Scientist: The target is a HEAT repeat protein from Fusobacterium, possibly a single domain of it: MKKKHSPKLINCVYDLAVMELDYMKEDEFFNIARKCTYALGYTNTPKAKEKLELLAKNENELIREYAIKQLNRHDFTDKDVEEQD

The starting minibinder is: SRKRLNEKYKQLAEEFIEVIREKGIDVSVVDSFDMSGGISEEKFLEVLIRLRDVVAENPEVRDDYNMLLILVHP

Structure prediction before any mutation:
């Protein structure tokens, strides 16, 4: 089974989503946070699900809506990148 | 601020480049990018475009590439 997504990249995407919400709320770039939730849904791994669940509790109403939408669209059964044993 | 956003795009690019490099794949095609001080969204897209052929030849990094393309797709 091929690797799907690097956990470090998933963390970076989450950090981008959170940063935009804190610093660019007045900016037309709220679209970036939406894209981040879509990207996390696309990864479809348990780690991405964890990040979306955090975003679903965000103080921002729109990011909650975006995150919940992605949580409903995916089953998150793809395998996270494994450490070698 | 714009500085912090640019640093996050730099972090994304560098982390993906490191993912590719850790798999033993040559990424010298992006060595010309100066990412000191962060990069704009437009520059981040340019990095991804530059990496298109590398990713096409190395499907094990394709899923990460496609995830990152979502962030810059209109």
């Amino acid at each position: 089974m091929k690797k799907k997504h690097s956990p470090k990249l998933i963390n970076c995407v989450y950090d981008l989503a959170v940063m935009e919400l804190d610093y660019m709320k007045e900016d037309e770039f709220f679209n970036i946070a939406r894209k981040c939730t879509y990207a996390l849904g696309y990864t479809n791994t348990p780690k991405a699900k964890e990040k979306l669940e955090l975003l679903a509790k965000n103080e921002n109403e729109l990011i909650r809506e975006y995150a919940i939408k992605q949580l409903n669209r995916h089953d998150f059964t793809d395998k996270d990148v494994e450490e070698q044993d | 601020s714009r500085k912090r956003l640019n640093e996050k795009y730099k972090q994304l690019a560098e982390e993906f480049i490191e993912v590719i490099r850790e798999k033993g794949i040559d990424v010298s095609v992006v060595d010309s990018f100066d990412m000191s001080g962060g990069i704009s969204e437009e520059k981040f897209l340019e990095v991804l475009i530059r990496l298109r052929d590398v990713v096409a030849e190395n499907p094990e990094v394709r899923d990460d590439y496609n995830m990152l393309l979502i962030l810059v797709h209109p």

Colleague: Every structure and binding outcome we discuss is computed, not measured.

Scientist: What does p.His73Phe do in the binder?

Colleague: It is predicted to be tolerated, without a gain, so the starting design remains the current lead. This loop position trades a backbone hydrogen bond to target Lys35 for a glancing contact.

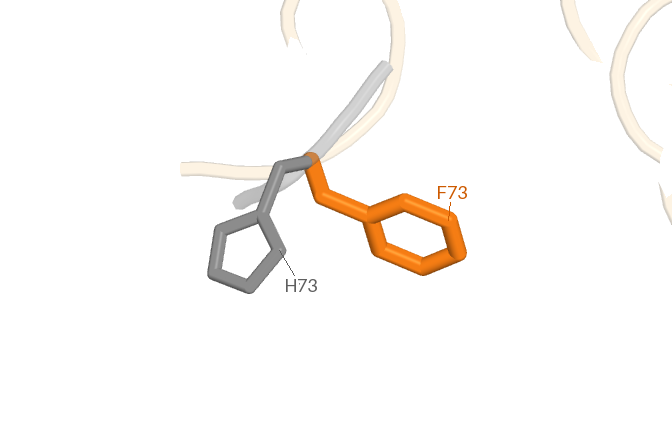
The p.His73Phe edit, with the old side chain gray and the new one orange; target residues, blue in close-ups, are too distant to appear here. These views use one predicted model apiece and draw its polar contacts as dashes; the text follows the consensus of the predictions, so the two can differ.

Scientist: And p.Met67Phe, in helix 3?

Colleague: That comes out behind in the prediction. Methionine lies against target His5, Leu9, Val13, Ala39 and Tyr42. Phenylalanine reaches Ile10 but leaves Tyr42, which also loses its hydrogen bond with binder Asn66. The rigid ring may fit less well than a flexible chain.

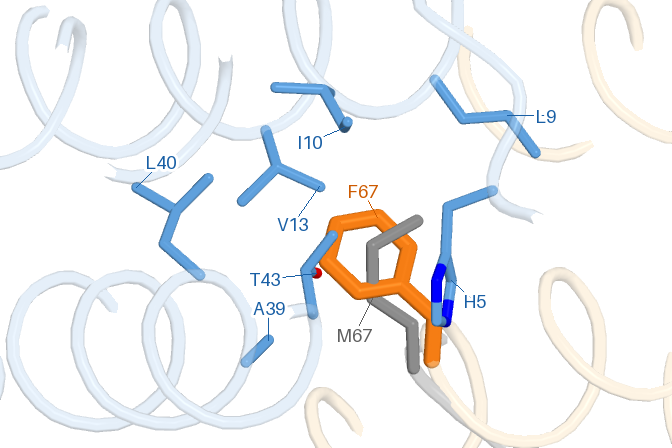
The p.Met67Phe edit among target His5, Leu9, Ile10, Val13 and Ala39.

Scientist: What about p.Lys23Ser, in helix 1?

Colleague: It comes out ahead in the prediction and becomes the current lead. Lysine has no stable target contact, while serine just brushes target Lys4. Removing a positive charge near the target's lysine-rich N-terminus may ease repulsion.

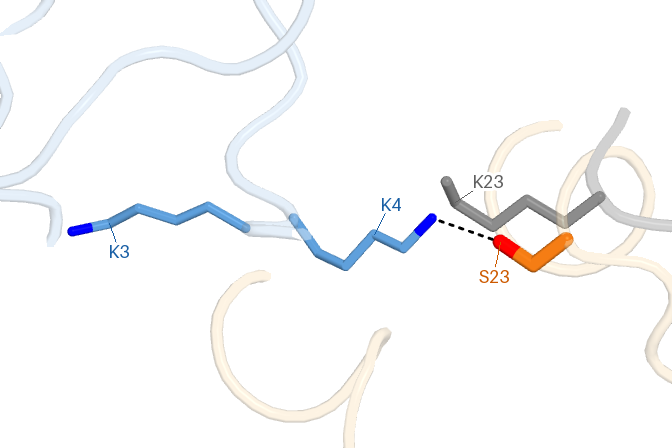
The p.Lys23Ser edit near target Lys3 and Lys4.

Scientist: How does p.Met67Tyr fare on that background?

Colleague: It is predicted to be severely damaging. Methionine sits against target Leu9, Ala39 and Tyr42, but the variant cannot be placed reliably on the target. A bulky, polar-tipped ring may be hard to accommodate there.

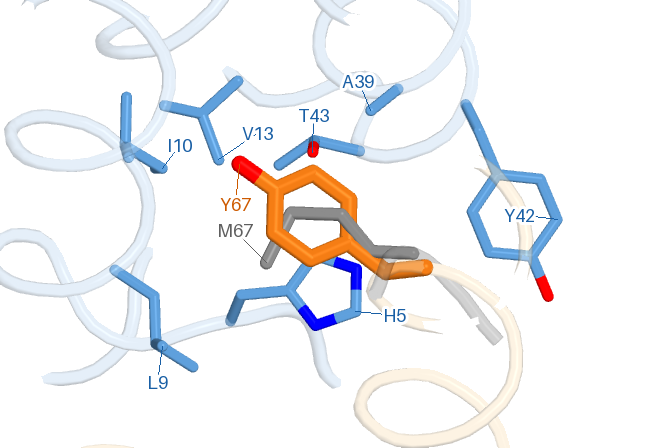
The p.Met67Tyr edit with target Leu9, Val13, Ala39 and Tyr42.

Scientist: Suppose p.Leu5Arg and p.Ser23Pro come together?

Colleague: The pair falls behind in the prediction. Binder Leu5, in helix 1, meets hydrophobic target Met19, Phe29 and Ile32. Arginine keeps Ile32, touches Glu20 and forms a salt bridge with Glu28, while proline loses the light contact with target Lys4. Either lost hydrophobic packing or proline straining the helix could be responsible.

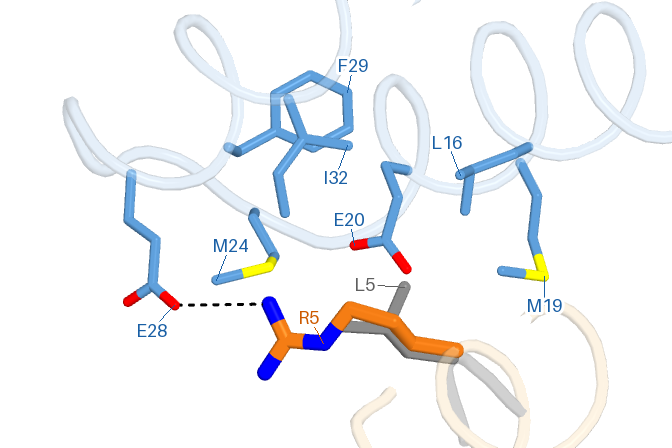
The p.Leu5Arg edit with target Met19, Glu20, Glu28, Phe29 and Ile32.

Scientist: What happens with p.Asp64Leu, in helix 3?

Colleague: This edit is predicted to be advantageous and joins the current lead. Aspartate touches target His5 and Leu9 and hydrogen-bonds to the Ser6 backbone. Leucine gives up that bond and rests against target Lys4, His5 and Leu9. A nonpolar side chain is probably easier to bury here than a charge.

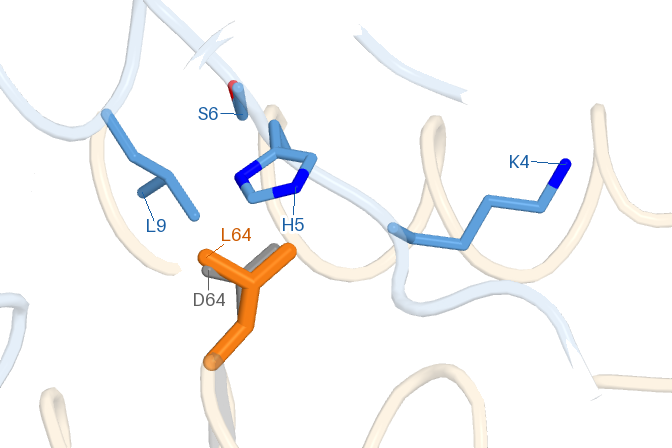
The p.Asp64Leu edit beside target Lys4, His5, Ser6 and Leu9.

Scientist: And reversing a charge in helix 1, with p.Glu15Lys?

Colleague: It comes out far behind in the prediction. Glutamate hydrogen-bonds to target Ser6 and lies along Lys8 and Leu9. Lysine keeps that packing and adds target Cys12, but loses the bond, and its charge may repel target Lys8.

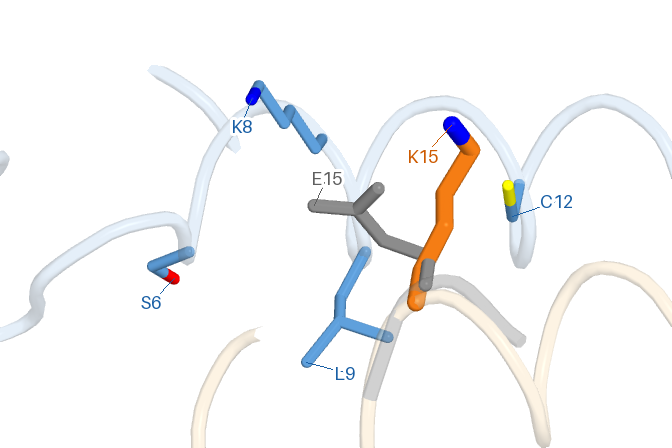
The p.Glu15Lys edit facing target Ser6, Lys8, Leu9 and Cys12.

Scientist: What about p.Glu60Asp with p.Leu71Arg, both in helix 3?

Colleague: Together they are predicted to be highly damaging. In the current lead, Glu60 makes a backbone-to-backbone hydrogen bond with target Lys4, and Leu71 nestles among target Val13, Lys35, Cys36 and Ala39. The variant has no dependable bound arrangement. Arginine in that largely nonpolar patch is a plausible cause, but neither edit is isolated.

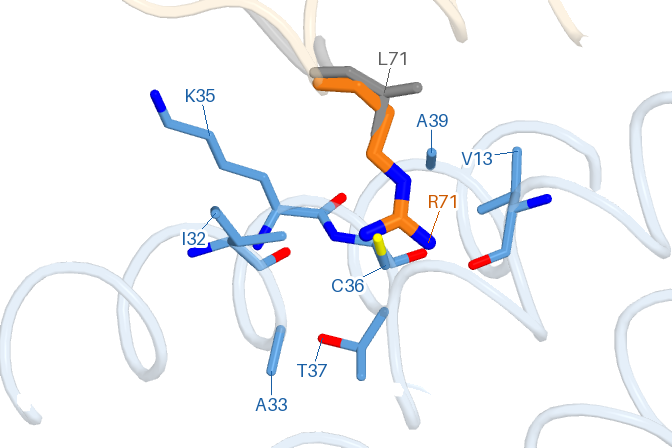
The p.Leu71Arg edit, overlaid on the earlier design's pose, with target Val13, Lys35, Cys36 and Ala39.

Scientist: How does p.Val19Gln do, in helix 1?

Colleague: The prediction puts it behind. Valine touches target Lys4, whereas glutamine hydrogen-bonds to it and contacts Ser6. However, binder Glu60 loses its backbone bond, and binder Leu12 and Phe16 leave target Leu9. Those losses may outweigh the new bond.

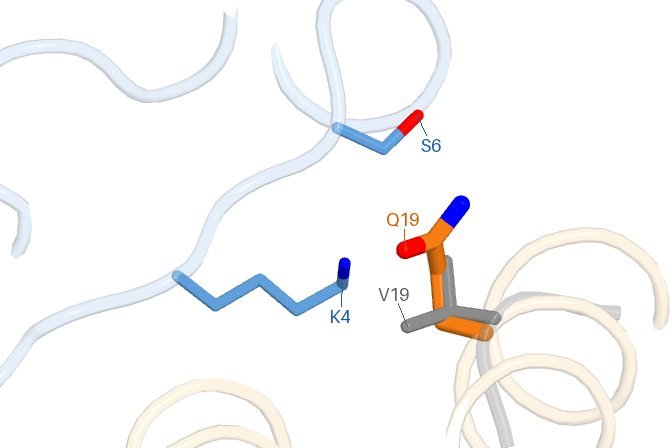
The p.Val19Gln edit near target Lys4 and Ser6.

Scientist: And p.Glu15Ile combined with p.His73Arg?

Colleague: This variant comes out ahead in the prediction, so both edits enter the current lead. Isoleucine drops the bond to target Ser6 and covers Lys8, Leu9 and Cys12. Arginine only grazes target Lys35, without histidine's backbone bond. Isoleucine has the same partners as lysine at position 15, suggesting that uncharged packing suits the site, though the credit belongs to the pair.

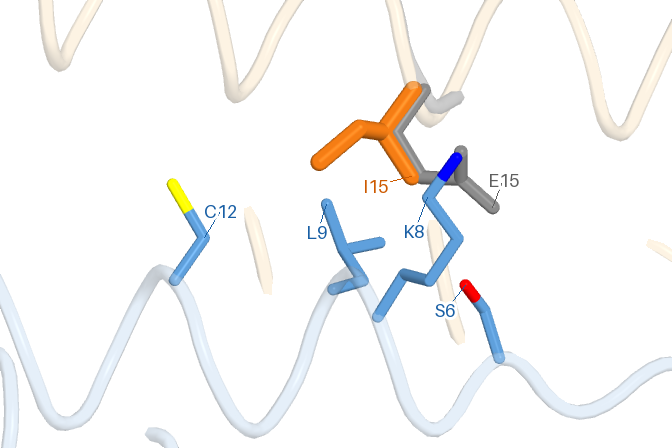
The p.Glu15Ile edit facing target Ser6, Lys8, Leu9 and Cys12.

Scientist: What does p.Met67Tyr do in this setting?

Colleague: Again it lands far behind in the prediction. Tyrosine keeps target Leu9, Ala39 and Tyr42, loses Val13, reaches Lys4 and hydrogen-bonds to Thr43. Meanwhile, binder Glu60, Val61 and Asp63 lose contacts with the target's N-terminus, which the ring may displace.

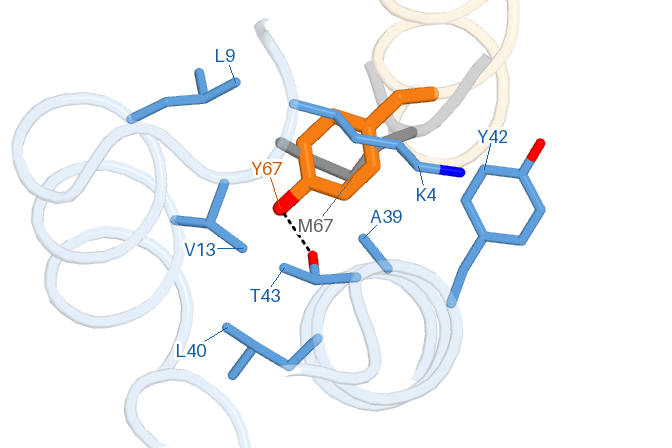
The p.Met67Tyr edit among target Lys4, Leu9, Ala39, Tyr42 and Thr43.

Scientist: What of p.Glu41Tyr, in helix 2, with p.Met67Val?

Colleague: They come out about level in the prediction, and neither is kept. Position 41 loses a faint contact with target Lys35. Valine retains target Leu9 and Tyr42 but not Val13 or Ala39. Position 67 seems to accept a smaller aliphatic residue more readily than a ring, at least in this pairing.

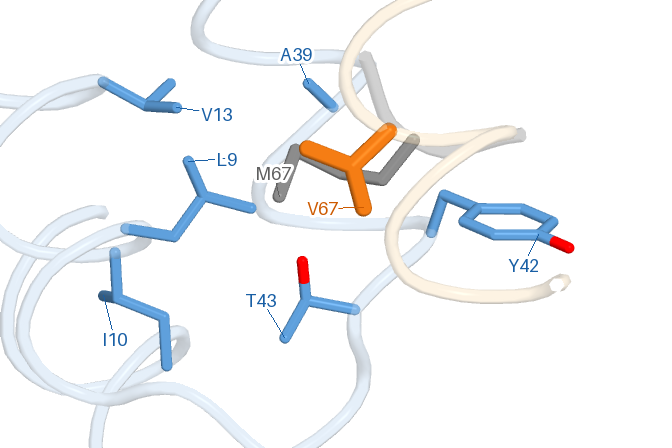
The p.Met67Val edit with target Leu9, Val13, Ala39 and Tyr42.

Scientist: And p.Tyr9Phe, in helix 1?

Colleague: It is predicted to be damaging. Tyrosine skims target Leu16 and Ile32, while phenylalanine settles against Leu16. Elsewhere, binder Ile15 leaves target Cys12, and binder Glu60 and Val61 lose interactions with target Lys4. The local contacts don't explain why the hydroxyl matters.

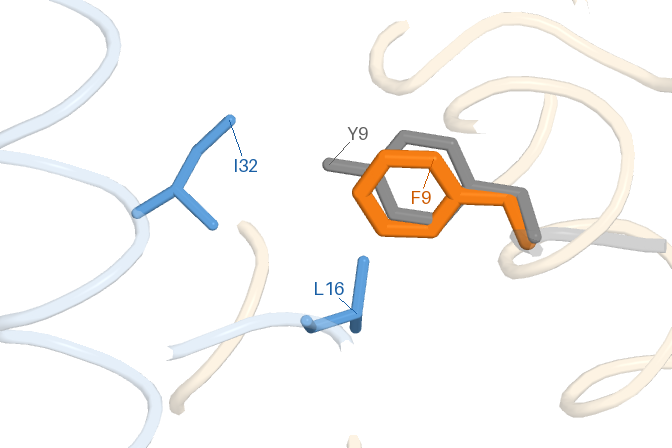
The p.Tyr9Phe edit beside target Leu16 and Ile32.

Scientist: What about p.Gln11Glu, on the same helix?

Colleague: The prediction is essentially unchanged, and the current lead stands. Both side chains only brush target Cys12, so the added charge probably sits at the interface's edge.

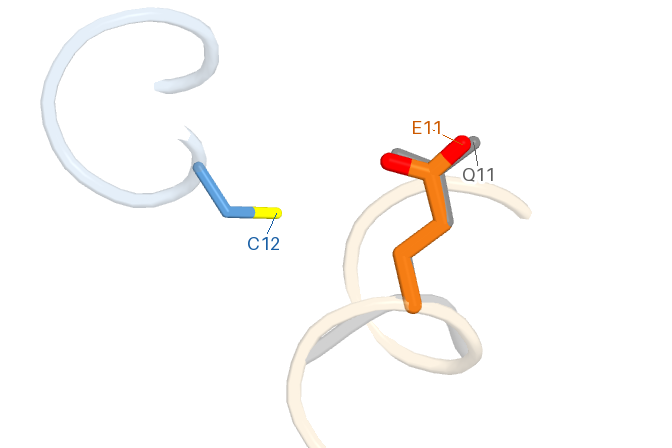
The p.Gln11Glu edit near target Cys12.

Scientist: How does p.Leu64Ala compare?

Colleague: It comes out behind in the prediction. Leucine now contacts target Lys4, His5, Ser6 and Leu9, a stretch that alanine scarcely reaches. This suggests that the position needs bulk as well as nonpolar character.

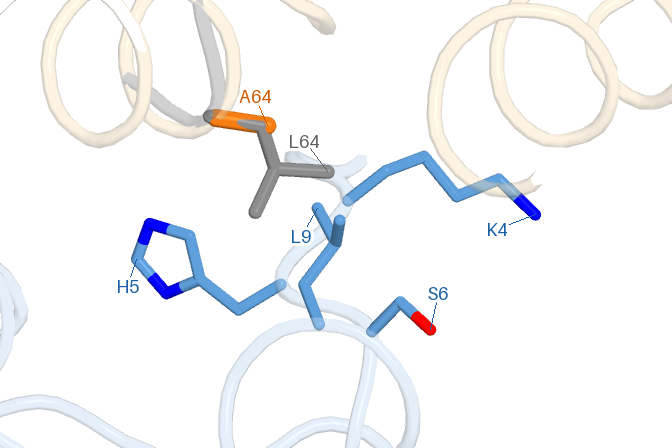
The p.Leu64Ala edit beside target Lys4, His5, Ser6 and Leu9.

Scientist: And p.Tyr9Glu?

Colleague: That is predicted to be very damaging. Tyrosine lightly touches target Leu16 and Ile32, and with glutamate the binder's placement becomes uncertain. Given the phenylalanine result, tyrosine may support the binder's own shape, though the contacts cannot establish that.

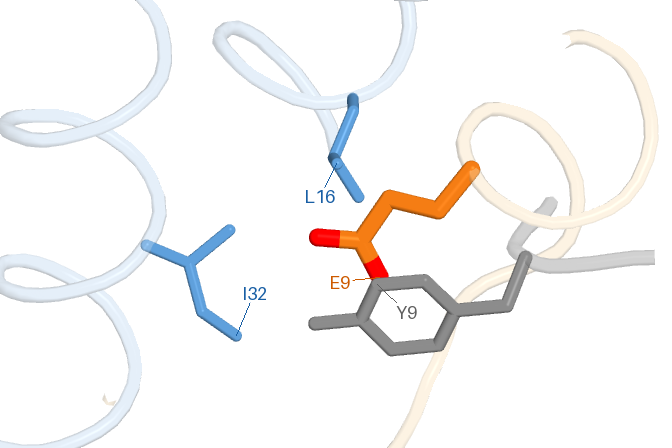
The p.Tyr9Glu edit, overlaid on the earlier design's pose, with target Leu16 and Ile32.

Scientist: What follows from p.Leu68Phe, in helix 3?

Colleague: The variant falls far behind in the prediction. Both residues rest on target Leu9, but binder Lys8, Pro59 and Glu60 lose interactions with target Asp15, Met1 and Lys4, respectively. The larger ring may shift how the two surfaces meet.

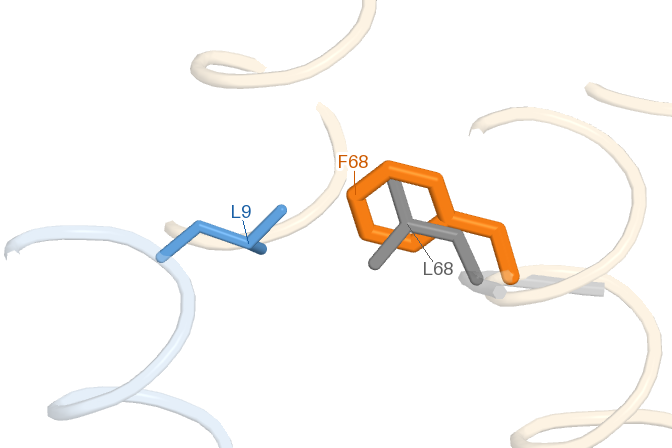
The p.Leu68Phe edit next to target Leu9.

Scientist: And p.Pro59Phe with p.Arg73Leu?

Colleague: That combination is predicted to be damaging. Phenylalanine, in helix 3, touches target Met1 as proline does, and leucine restores the loop's backbone bond to target Lys35. These contacts don't account for the decline.

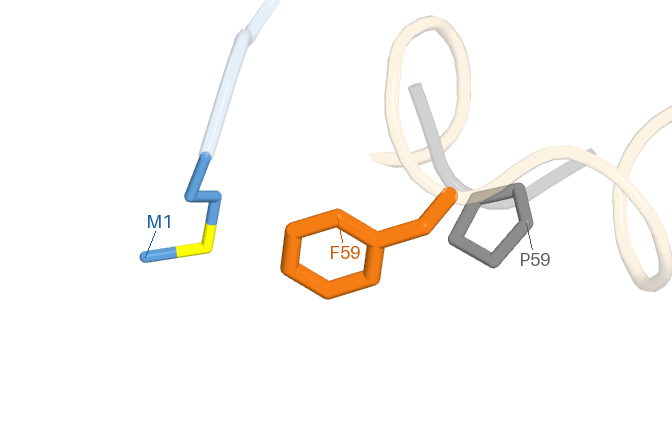
The p.Pro59Phe edit next to target Met1.

Scientist: Which design is best overall?

Colleague: The one carrying p.Lys23Ser, p.Asp64Leu, p.Glu15Ile and p.His73Arg. It comes out far ahead of the start in the prediction, with a confidently modelled interface.

Its sequence is: SRKRLNEKYKQLAEIFIEVIRESGIDVSVVDSFDMSGGISEEKFLEVLIRLRDVVAENPEVRDLYNMLLILVRP

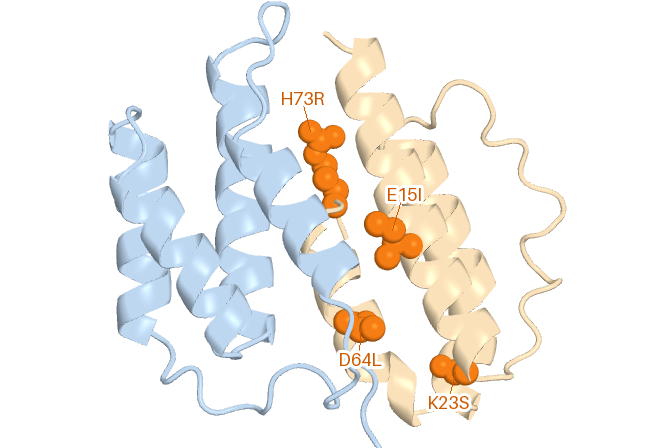
The whole final complex, with the target pale blue, the binder pale orange and side chains that differ from the start as orange spheres.

Scientist: So what does this target want from a binder?

Colleague: The predictions favor aliphatic packing around target Leu9, Cys12, Val13, Ala39 and Tyr42. Binder Leu64, Met67, Leu68, Ile70 and Leu71 supply it from helix 3, and Leu12 and Ile15 from helix 1, with Leu5 reaching target Ile32. Position 64 does best with leucine's bulk, and position 9 with tyrosine.

Polar contacts frame that core. Binder Lys8 and Asp63 form salt bridges with target Asp15 and Lys3, and binder Asn66 hydrogen-bonds to target Tyr42. The backbone bond from binder Glu60 to target Lys4 looks worth preserving, since it disappears in several variants that fall behind.

The predictions disfavor aromatic rings at binder positions 67 and 68, and lysine at 15 or 23, near the target's own lysines. Arginine at 5 or 71 is also suspect, though seen only in paired edits. A new hydrogen bond is not expected to help if the surrounding contacts are lost in making it.